# Nanobody contacts on an oomycete prolyl isomerase: a round-by-round reading

The most distinctive feature of this site is an arginine in a loop of the target, next to a second arginine and just ahead of a run of proline, two serines and a tryptophan. The target is a peptidyl-prolyl cis-trans isomerase from Oomycota, an enzyme family that speeds the flipping of peptide bonds that precede proline. The binder is a nanobody (VHH) of 116 residues. Both chains are numbered sequentially as shown, not by an antibody scheme.

Target sequence: MADAAHVKKSERKVPEGWNRVESKSRPGEVYYVNKSTGEKTWKHSEMMSKANGKRKHEGDHKSKHHKEKKAKGSENDTVHVLHLLVKHAESRRPSSWRQETITRSKEVALQRLLGLRDQIVLAGMNKENEHAIRDKFEELAKVESDCSSAKRGGDLGPFGKGKMQQSFEKAAFALAVNELSEPVETESGVHIIFRLK

Starting binder sequence: EVQLQASGGGLVQAGGSLRLSCAASRSIISDNDMGWYRQAPGKQRELVASININGRKYYPDSVKGRFAISRDNAENTVYLQMNSLKPEDTAVYYCNTDHPVRPMFWGQGTQVTVSS

That first arginine is R93 of the target, and its partner is R92. In the starting design, binder D33 (CDR1) and D98 (CDR3) both form salt bridges with R93, and D98 also reaches R92. Further along CDR3, V101 sits against the target's L156, M164 and F168. CDR2 lies near the loop from P94 to E100. Everything here, structures and outcomes alike, was computed by models, and none of it has been checked at the bench.

## CDR3 beside the arginine pair

The first round combined two CDR3 substitutions, D98N + R102G. The double variant was a poorer predicted binder than the starting design, which stayed the current lead. D98 had held salt bridges with target R92 and R93, while R102 made only light contact with R92, K163, M164 and Q165. Neither new residue could be placed reliably, so the new contacts can't be read. Asparagine has no charge to offer the arginines and glycine has no side chain, but nothing here separates the two effects.

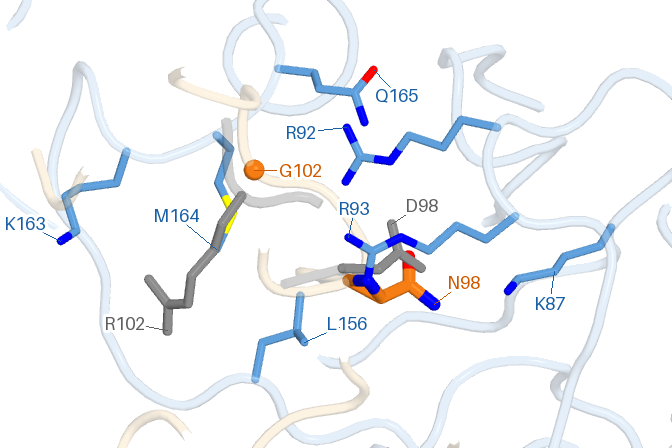
Close-up of D98N + R102G, with the old side chains in gray, the new ones in orange and target residues including R92, R93 and M164 in blue. Dashes in these pictures mark polar contacts in a single prediction; the text follows the consensus of the predictions, so the two can differ.

## The CDR2 tip and the tryptophan loop

Next came N52S, in CDR2. It was a better predicted binder and became the current lead. N52 had only grazed target S96, whereas S52 rested against W97. Its neighbors changed too: the N54 side chain now contacted W97 and hydrogen-bonded to its backbone, and the R56 side chain also bonded to that backbone. A likely reason is that the smaller serine lets CDR2 settle closer to the tryptophan.

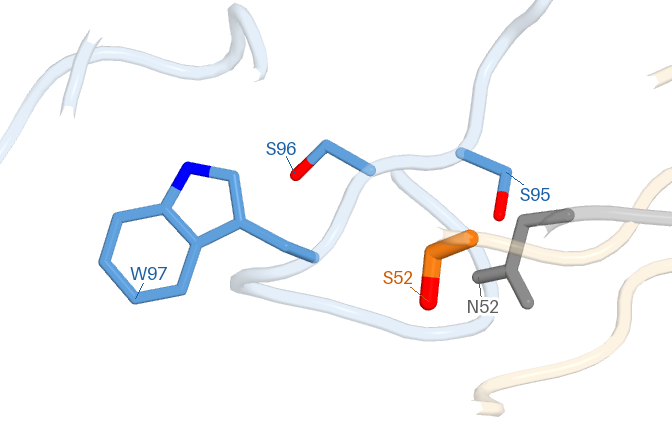
Close-up of N52S beside target residues S95, S96 and W97.

I53Q + R56N followed, again in CDR2. The pair was a better predicted binder and was carried forward as the current lead. I53 had touched W97 and K151 only lightly, while Q53 hydrogen-bonded to K151. R56 had bonded to the W97 backbone and lain along W97, R98 and Q99. N56 bonded to the backbone of both S96 and W97 and sat against E100, although S52 lost its closer contact with W97. Polar side chains probably suit this polar stretch, but the credit can't be divided between the two.

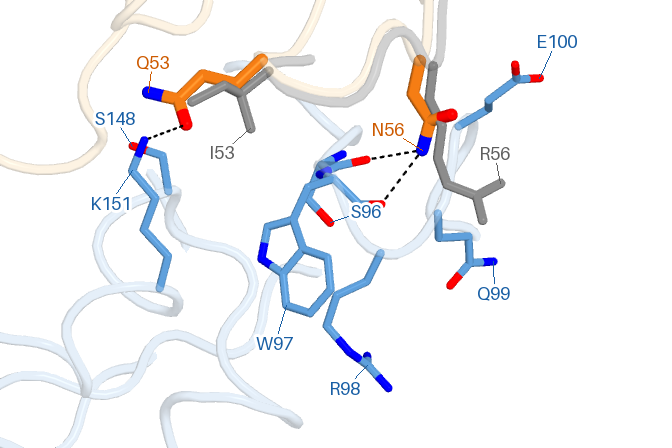
Close-up of I53Q + R56N beside target residues S96, W97, E100, S148 and K151.

With S52V + N54W, the round turned out a far poorer predicted binder, and the current lead stood. V52 kept only a slight contact with S96. W54 covered W97, S148 and K151, but the hydrogen bond from N54 to the W97 backbone was gone. Q53 exchanged its bond to K151 for one to S148, and N56 left E100. The added aromatic surface apparently didn't repay the lost polar contacts, though either substitution could be to blame.

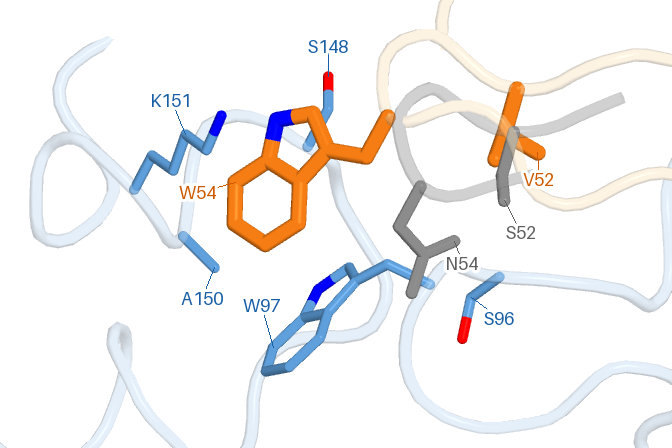
Close-up of S52V + N54W beside target residues S96, W97, S148 and K151.

## The far end of CDR3

R102K, in CDR3, was level with the current lead as a predicted binder, so the lead was kept. Arginine and lysine both rested against target M164. Both are long and positively charged, which probably explains why so little changed.

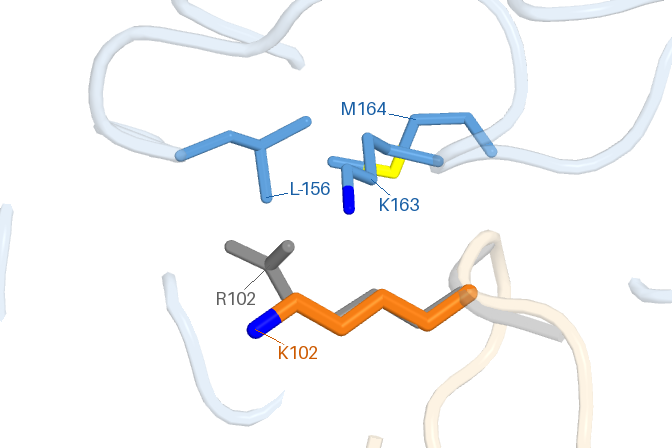
Close-up of R102K beside target residues L156, K163 and M164.

The same position then received R102F. This variant, too, was predicted to bind about as well as the current lead, which did not change. F102 kept the contact with M164, while two bonds elsewhere disappeared: Q53 to K151, and the P100 backbone to Q165. Since an uncharged aromatic did as well as arginine, a positive charge at 102 seems unnecessary.

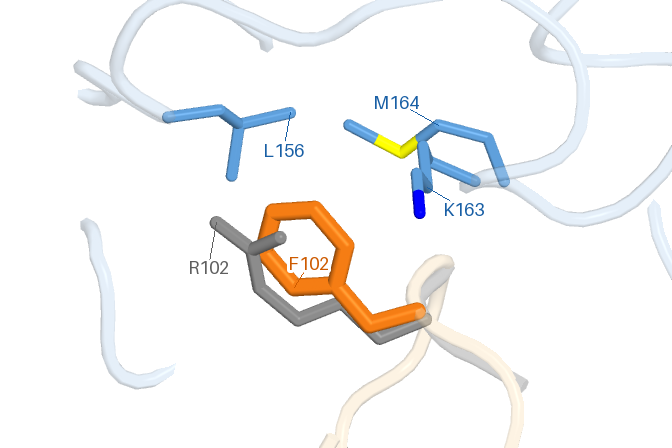
Close-up of R102F beside target residues L156, K163 and M164.

D98T + V101Y changed two CDR3 residues together. The result was a far poorer predicted binder, and the current lead remained. Before the change, D98 held its salt bridges to R92 and R93, and V101 sat against L156, M164 and F168 with a backbone-to-backbone hydrogen bond to Q165. Neither replacement had a dependable position in the model. Tyrosine is much bulkier than valine and may not fit among those residues, but D98T changed at the same time.

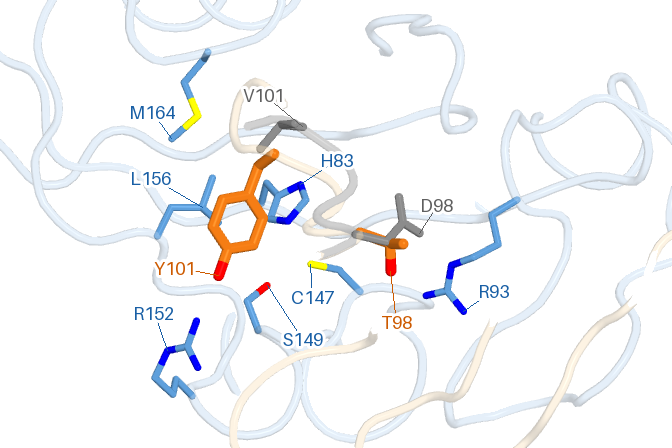
Close-up of D98T + V101Y, the variant laid onto the earlier design's pose, with target residues including R93, L156 and M164.

## N54 and V101, alone and together

N54F returned to CDR2. It was a far poorer predicted binder than the current lead, which was retained. F54 still lay against W97 but lost the side-chain hydrogen bond to that residue's backbone. N56 lost its bonds to the S96 and W97 backbones, and Q53 gave up its bond to K151 for contact with S148. Phenylalanine's side chain can't hydrogen-bond as asparagine's does, so ring contact alone was probably not enough.

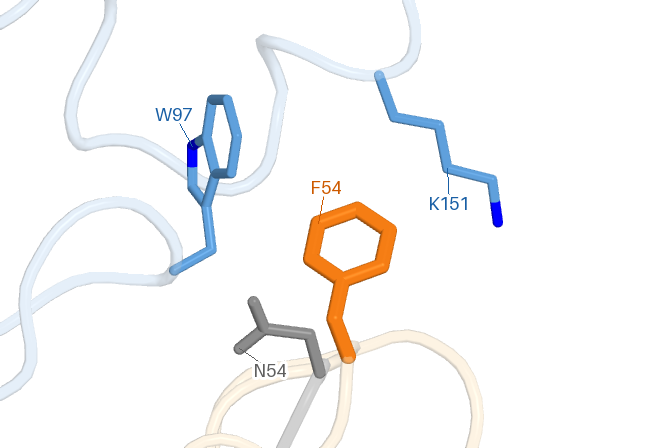
Close-up of N54F beside target residues W97 and K151.

V101K, in CDR3, made a far poorer predicted binder, leaving the current lead in place. V101 had filled a hydrophobic spot by L156, M164 and F168. The lysine could not be placed with any confidence, so its own contacts are unknown. A charged side chain is a plausible misfit among such greasy neighbors.

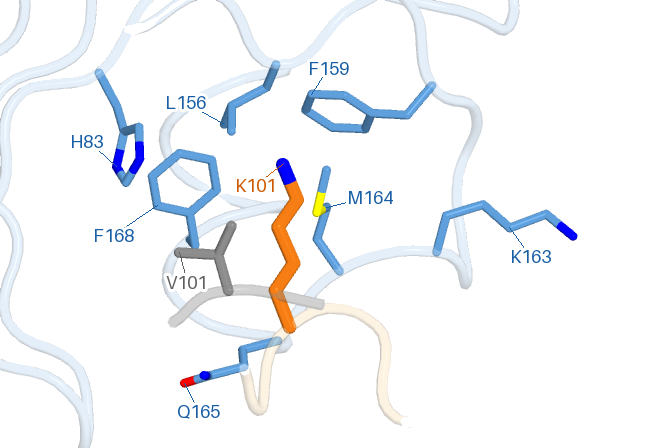
Close-up of V101K, the variant laid onto the earlier design's pose, with target residues including L156, M164, Q165 and F168.

N54F + V101L altered both loops at once. Again this was a far poorer predicted binder, and the current lead held. L101 kept valine's contacts and its backbone bond to Q165, and added H83. F54, however, only brushed K151, the whole pose shifted, and the bonds from Q53 to K151 and from N56 to the S96 and W97 backbones vanished. N54F had done badly alone, so it is the likelier culprit, but leucine was never tested by itself.

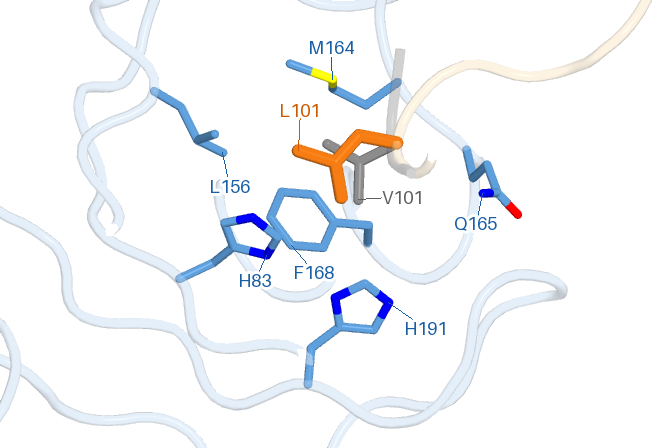
Close-up of V101L beside target residues H83, L156, M164, Q165 and F168.

S52L went into CDR2. It proved a far poorer predicted binder, and the current lead was unchanged. S52 had lightly touched S96 and W97, whereas L52 pressed against S95 and S96. The bonds from Q53 to K151 and from N54 to the W97 backbone were lost, as was the contact between framework L47 and R93. A new bond from binder N96 to R93 did not make up for this. Leucine is probably too large and too nonpolar beside those serines.

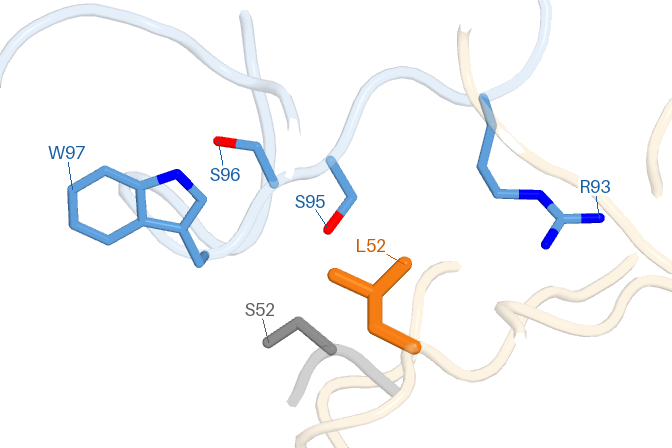
Close-up of S52L beside target residues R93, S95, S96 and W97.

D98G removed the CDR3 aspartate's side chain. As a predicted binder it was on a par with the current lead, which stayed put. Both salt bridges, to R92 and R93, were gone, and G98 just grazed R93. One possible reason the loss cost so little is that D33 still paired its negative charge with R93.

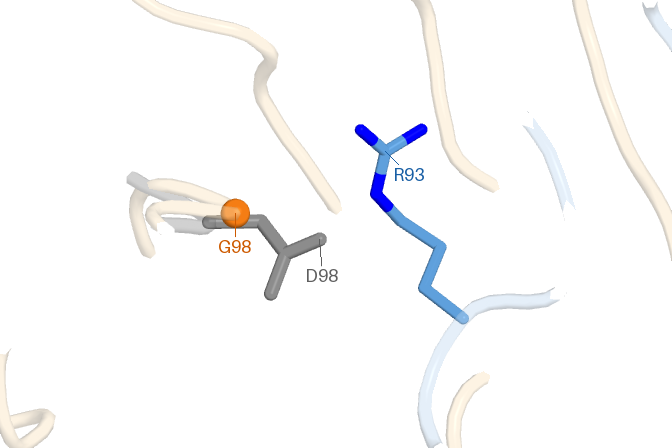
Close-up of D98G, the old binder laid onto the new pose, beside target residue R93.

## The base of CDR2 and its neighbors

S50A sits at the start of CDR2. It was a better predicted binder and became the current lead. Position 50 rested against R93 before and after. Around it, S52 regained contact with W97, Y58 reached R93, and the K57 backbone bonded to E100, while the bonds from Q53 to K151 and from the P100 backbone to Q165 were lost. Serine's hydroxyl had no recorded partner on the target, so dropping it probably cost little. The gain seems to go with the neighbors' rearrangement.

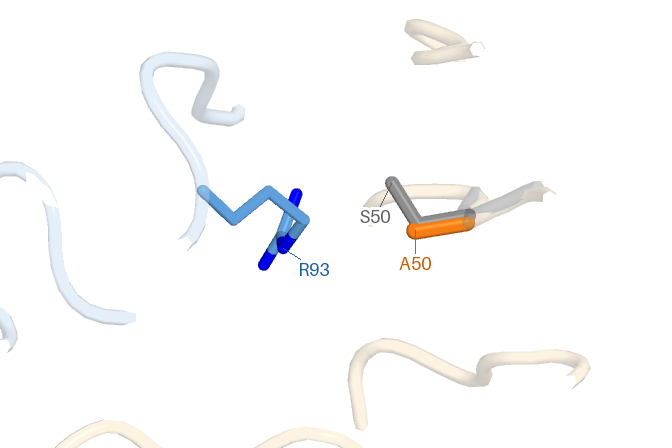
Close-up of S50A, the old binder laid onto the new pose, beside target residue R93.

S52T came next, still in CDR2. It was a far poorer predicted binder, so the current lead remained. T52 actually touched more, meeting S96 as well as W97. Elsewhere, the K57 backbone bond to E100 and the contact between Y58 and R93 were lost, while P100 regained its bond to Q165 and V101 its contact with L156. Threonine's extra bulk may disturb the loop, but these contacts don't fully explain so large a drop.

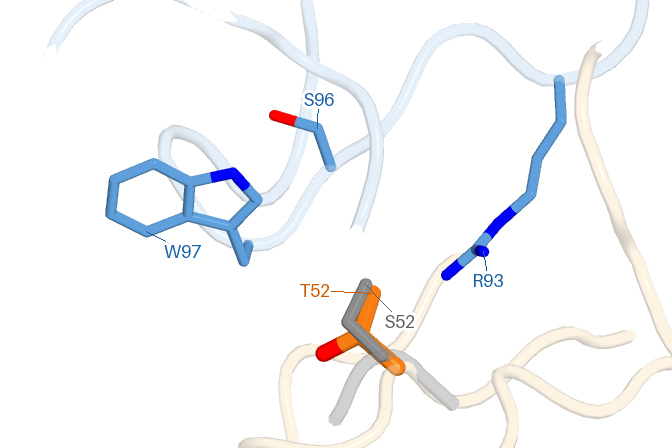
Close-up of S52T beside target residues R93, S96 and W97.

Q53I + N56R put the starting residues back at two CDR2 positions. The outcome was a far poorer predicted binder, with no change of lead. I53 lay against S148 and K151 just as Q53 had. R56 kept a bond to the W97 backbone but lost the one to S96 and the contact with E100, and the K57 backbone bond to E100 also went. The shorter, uncharged asparagine seems to suit this stretch better, though the two substitutions weren't separated.

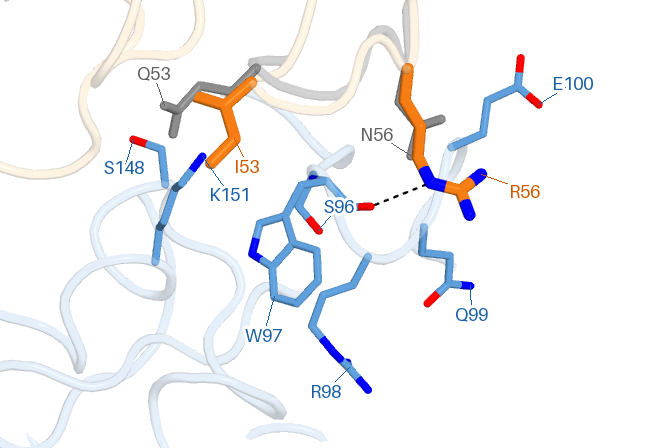
Close-up of Q53I + N56R beside target residues S96, W97, E100, S148 and K151.

## Both loops around R93 and M164

S52D + D98Q paired a CDR2 substitution with a CDR3 one. It was a far poorer predicted binder than the current lead, which was kept. D52 made only faint contact with R93, S96 and W97, and Q98 only grazed R93. The pose moved, and N54 lost both its contact with W97 and its bond to the backbone there. Because D98G had been harmless in an earlier lead, suspicion falls on the charged residue at 52, but that remains unproven.

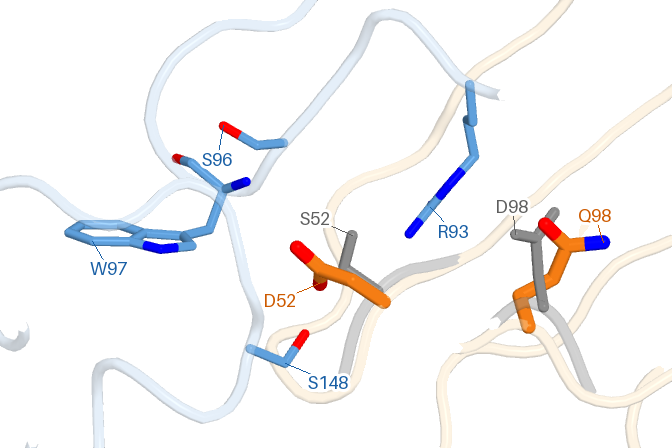
Close-up of S52D + D98Q, the old binder laid onto the new pose, beside target residues R93, S96, W97 and S148.

V101S, in CDR3, was a poorer predicted binder, and the current lead stood. S101 gained a hydrogen bond to H83 and kept both the backbone bond to Q165 and contact with F168, but it lost M164. The pose also shifted, costing S52 its contact with W97 and Y58 its contact with R93. Serine is smaller and more polar than valine, which probably weakens the hydrophobic contact here.

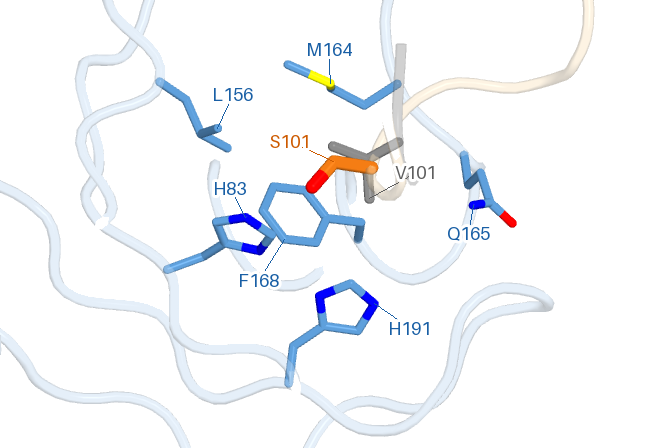
Close-up of V101S beside target residues H83, M164, Q165 and F168.

## The assembled interface

The best design overall is the lead set by S50A. It carries S50A + N52S + I53Q + R56N and is a far better predicted binder than the starting design.

Best design sequence: EVQLQASGGGLVQAGGSLRLSCAASRSIISDNDMGWYRQAPGKQRELVAAISQNGNKYYPDSVKGRFAISRDNAENTVYLQMNSLKPEDTAVYYCNTDHPVRPMFWGQGTQVTVSS

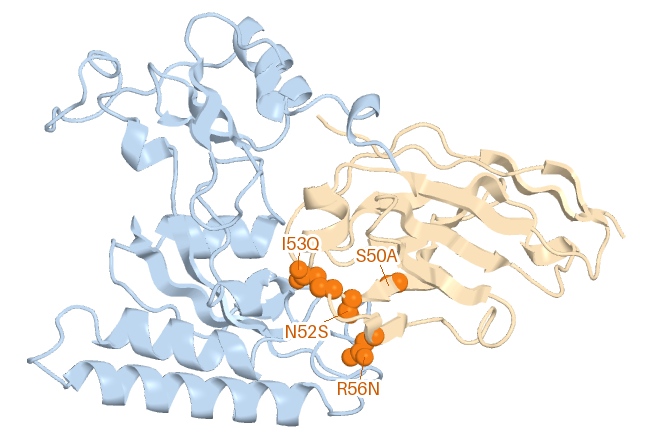
The whole final complex, with the target in pale blue, the binder in pale orange and the side chains that differ from the start as orange spheres.

## What this target wants from a binder

The predictions favor a compact, polar CDR2 against the target's S96–E100 stretch. Position 52 wants serine: asparagine was poorer, leucine and threonine far poorer, and valine and aspartate failed in company with other substitutions. Position 54 wants asparagine, whose side chain bonds to the W97 backbone. Phenylalanine did badly there, as did tryptophan when paired with S52V, so larger aromatics are best avoided. Glutamine at 53 with asparagine at 56 beat isoleucine with arginine in both directions, but only as a pair. At position 50, beside R93, small alanine was preferred to serine.

In CDR3, position 101 wants a modest hydrophobic side chain near M164 and F168. Lysine and serine were poorer, tyrosine failed alongside D98T, and leucine remains an open question. Positions 98 and 102 look more forgiving. Glycine at 98 matched aspartate, and lysine or phenylalanine at 102 matched arginine, though other changes at these positions appeared only in pairs that did worse. D33 keeps a salt bridge with R93 in the best design. It was never varied, so keeping it is a sensible precaution rather than a tested lesson.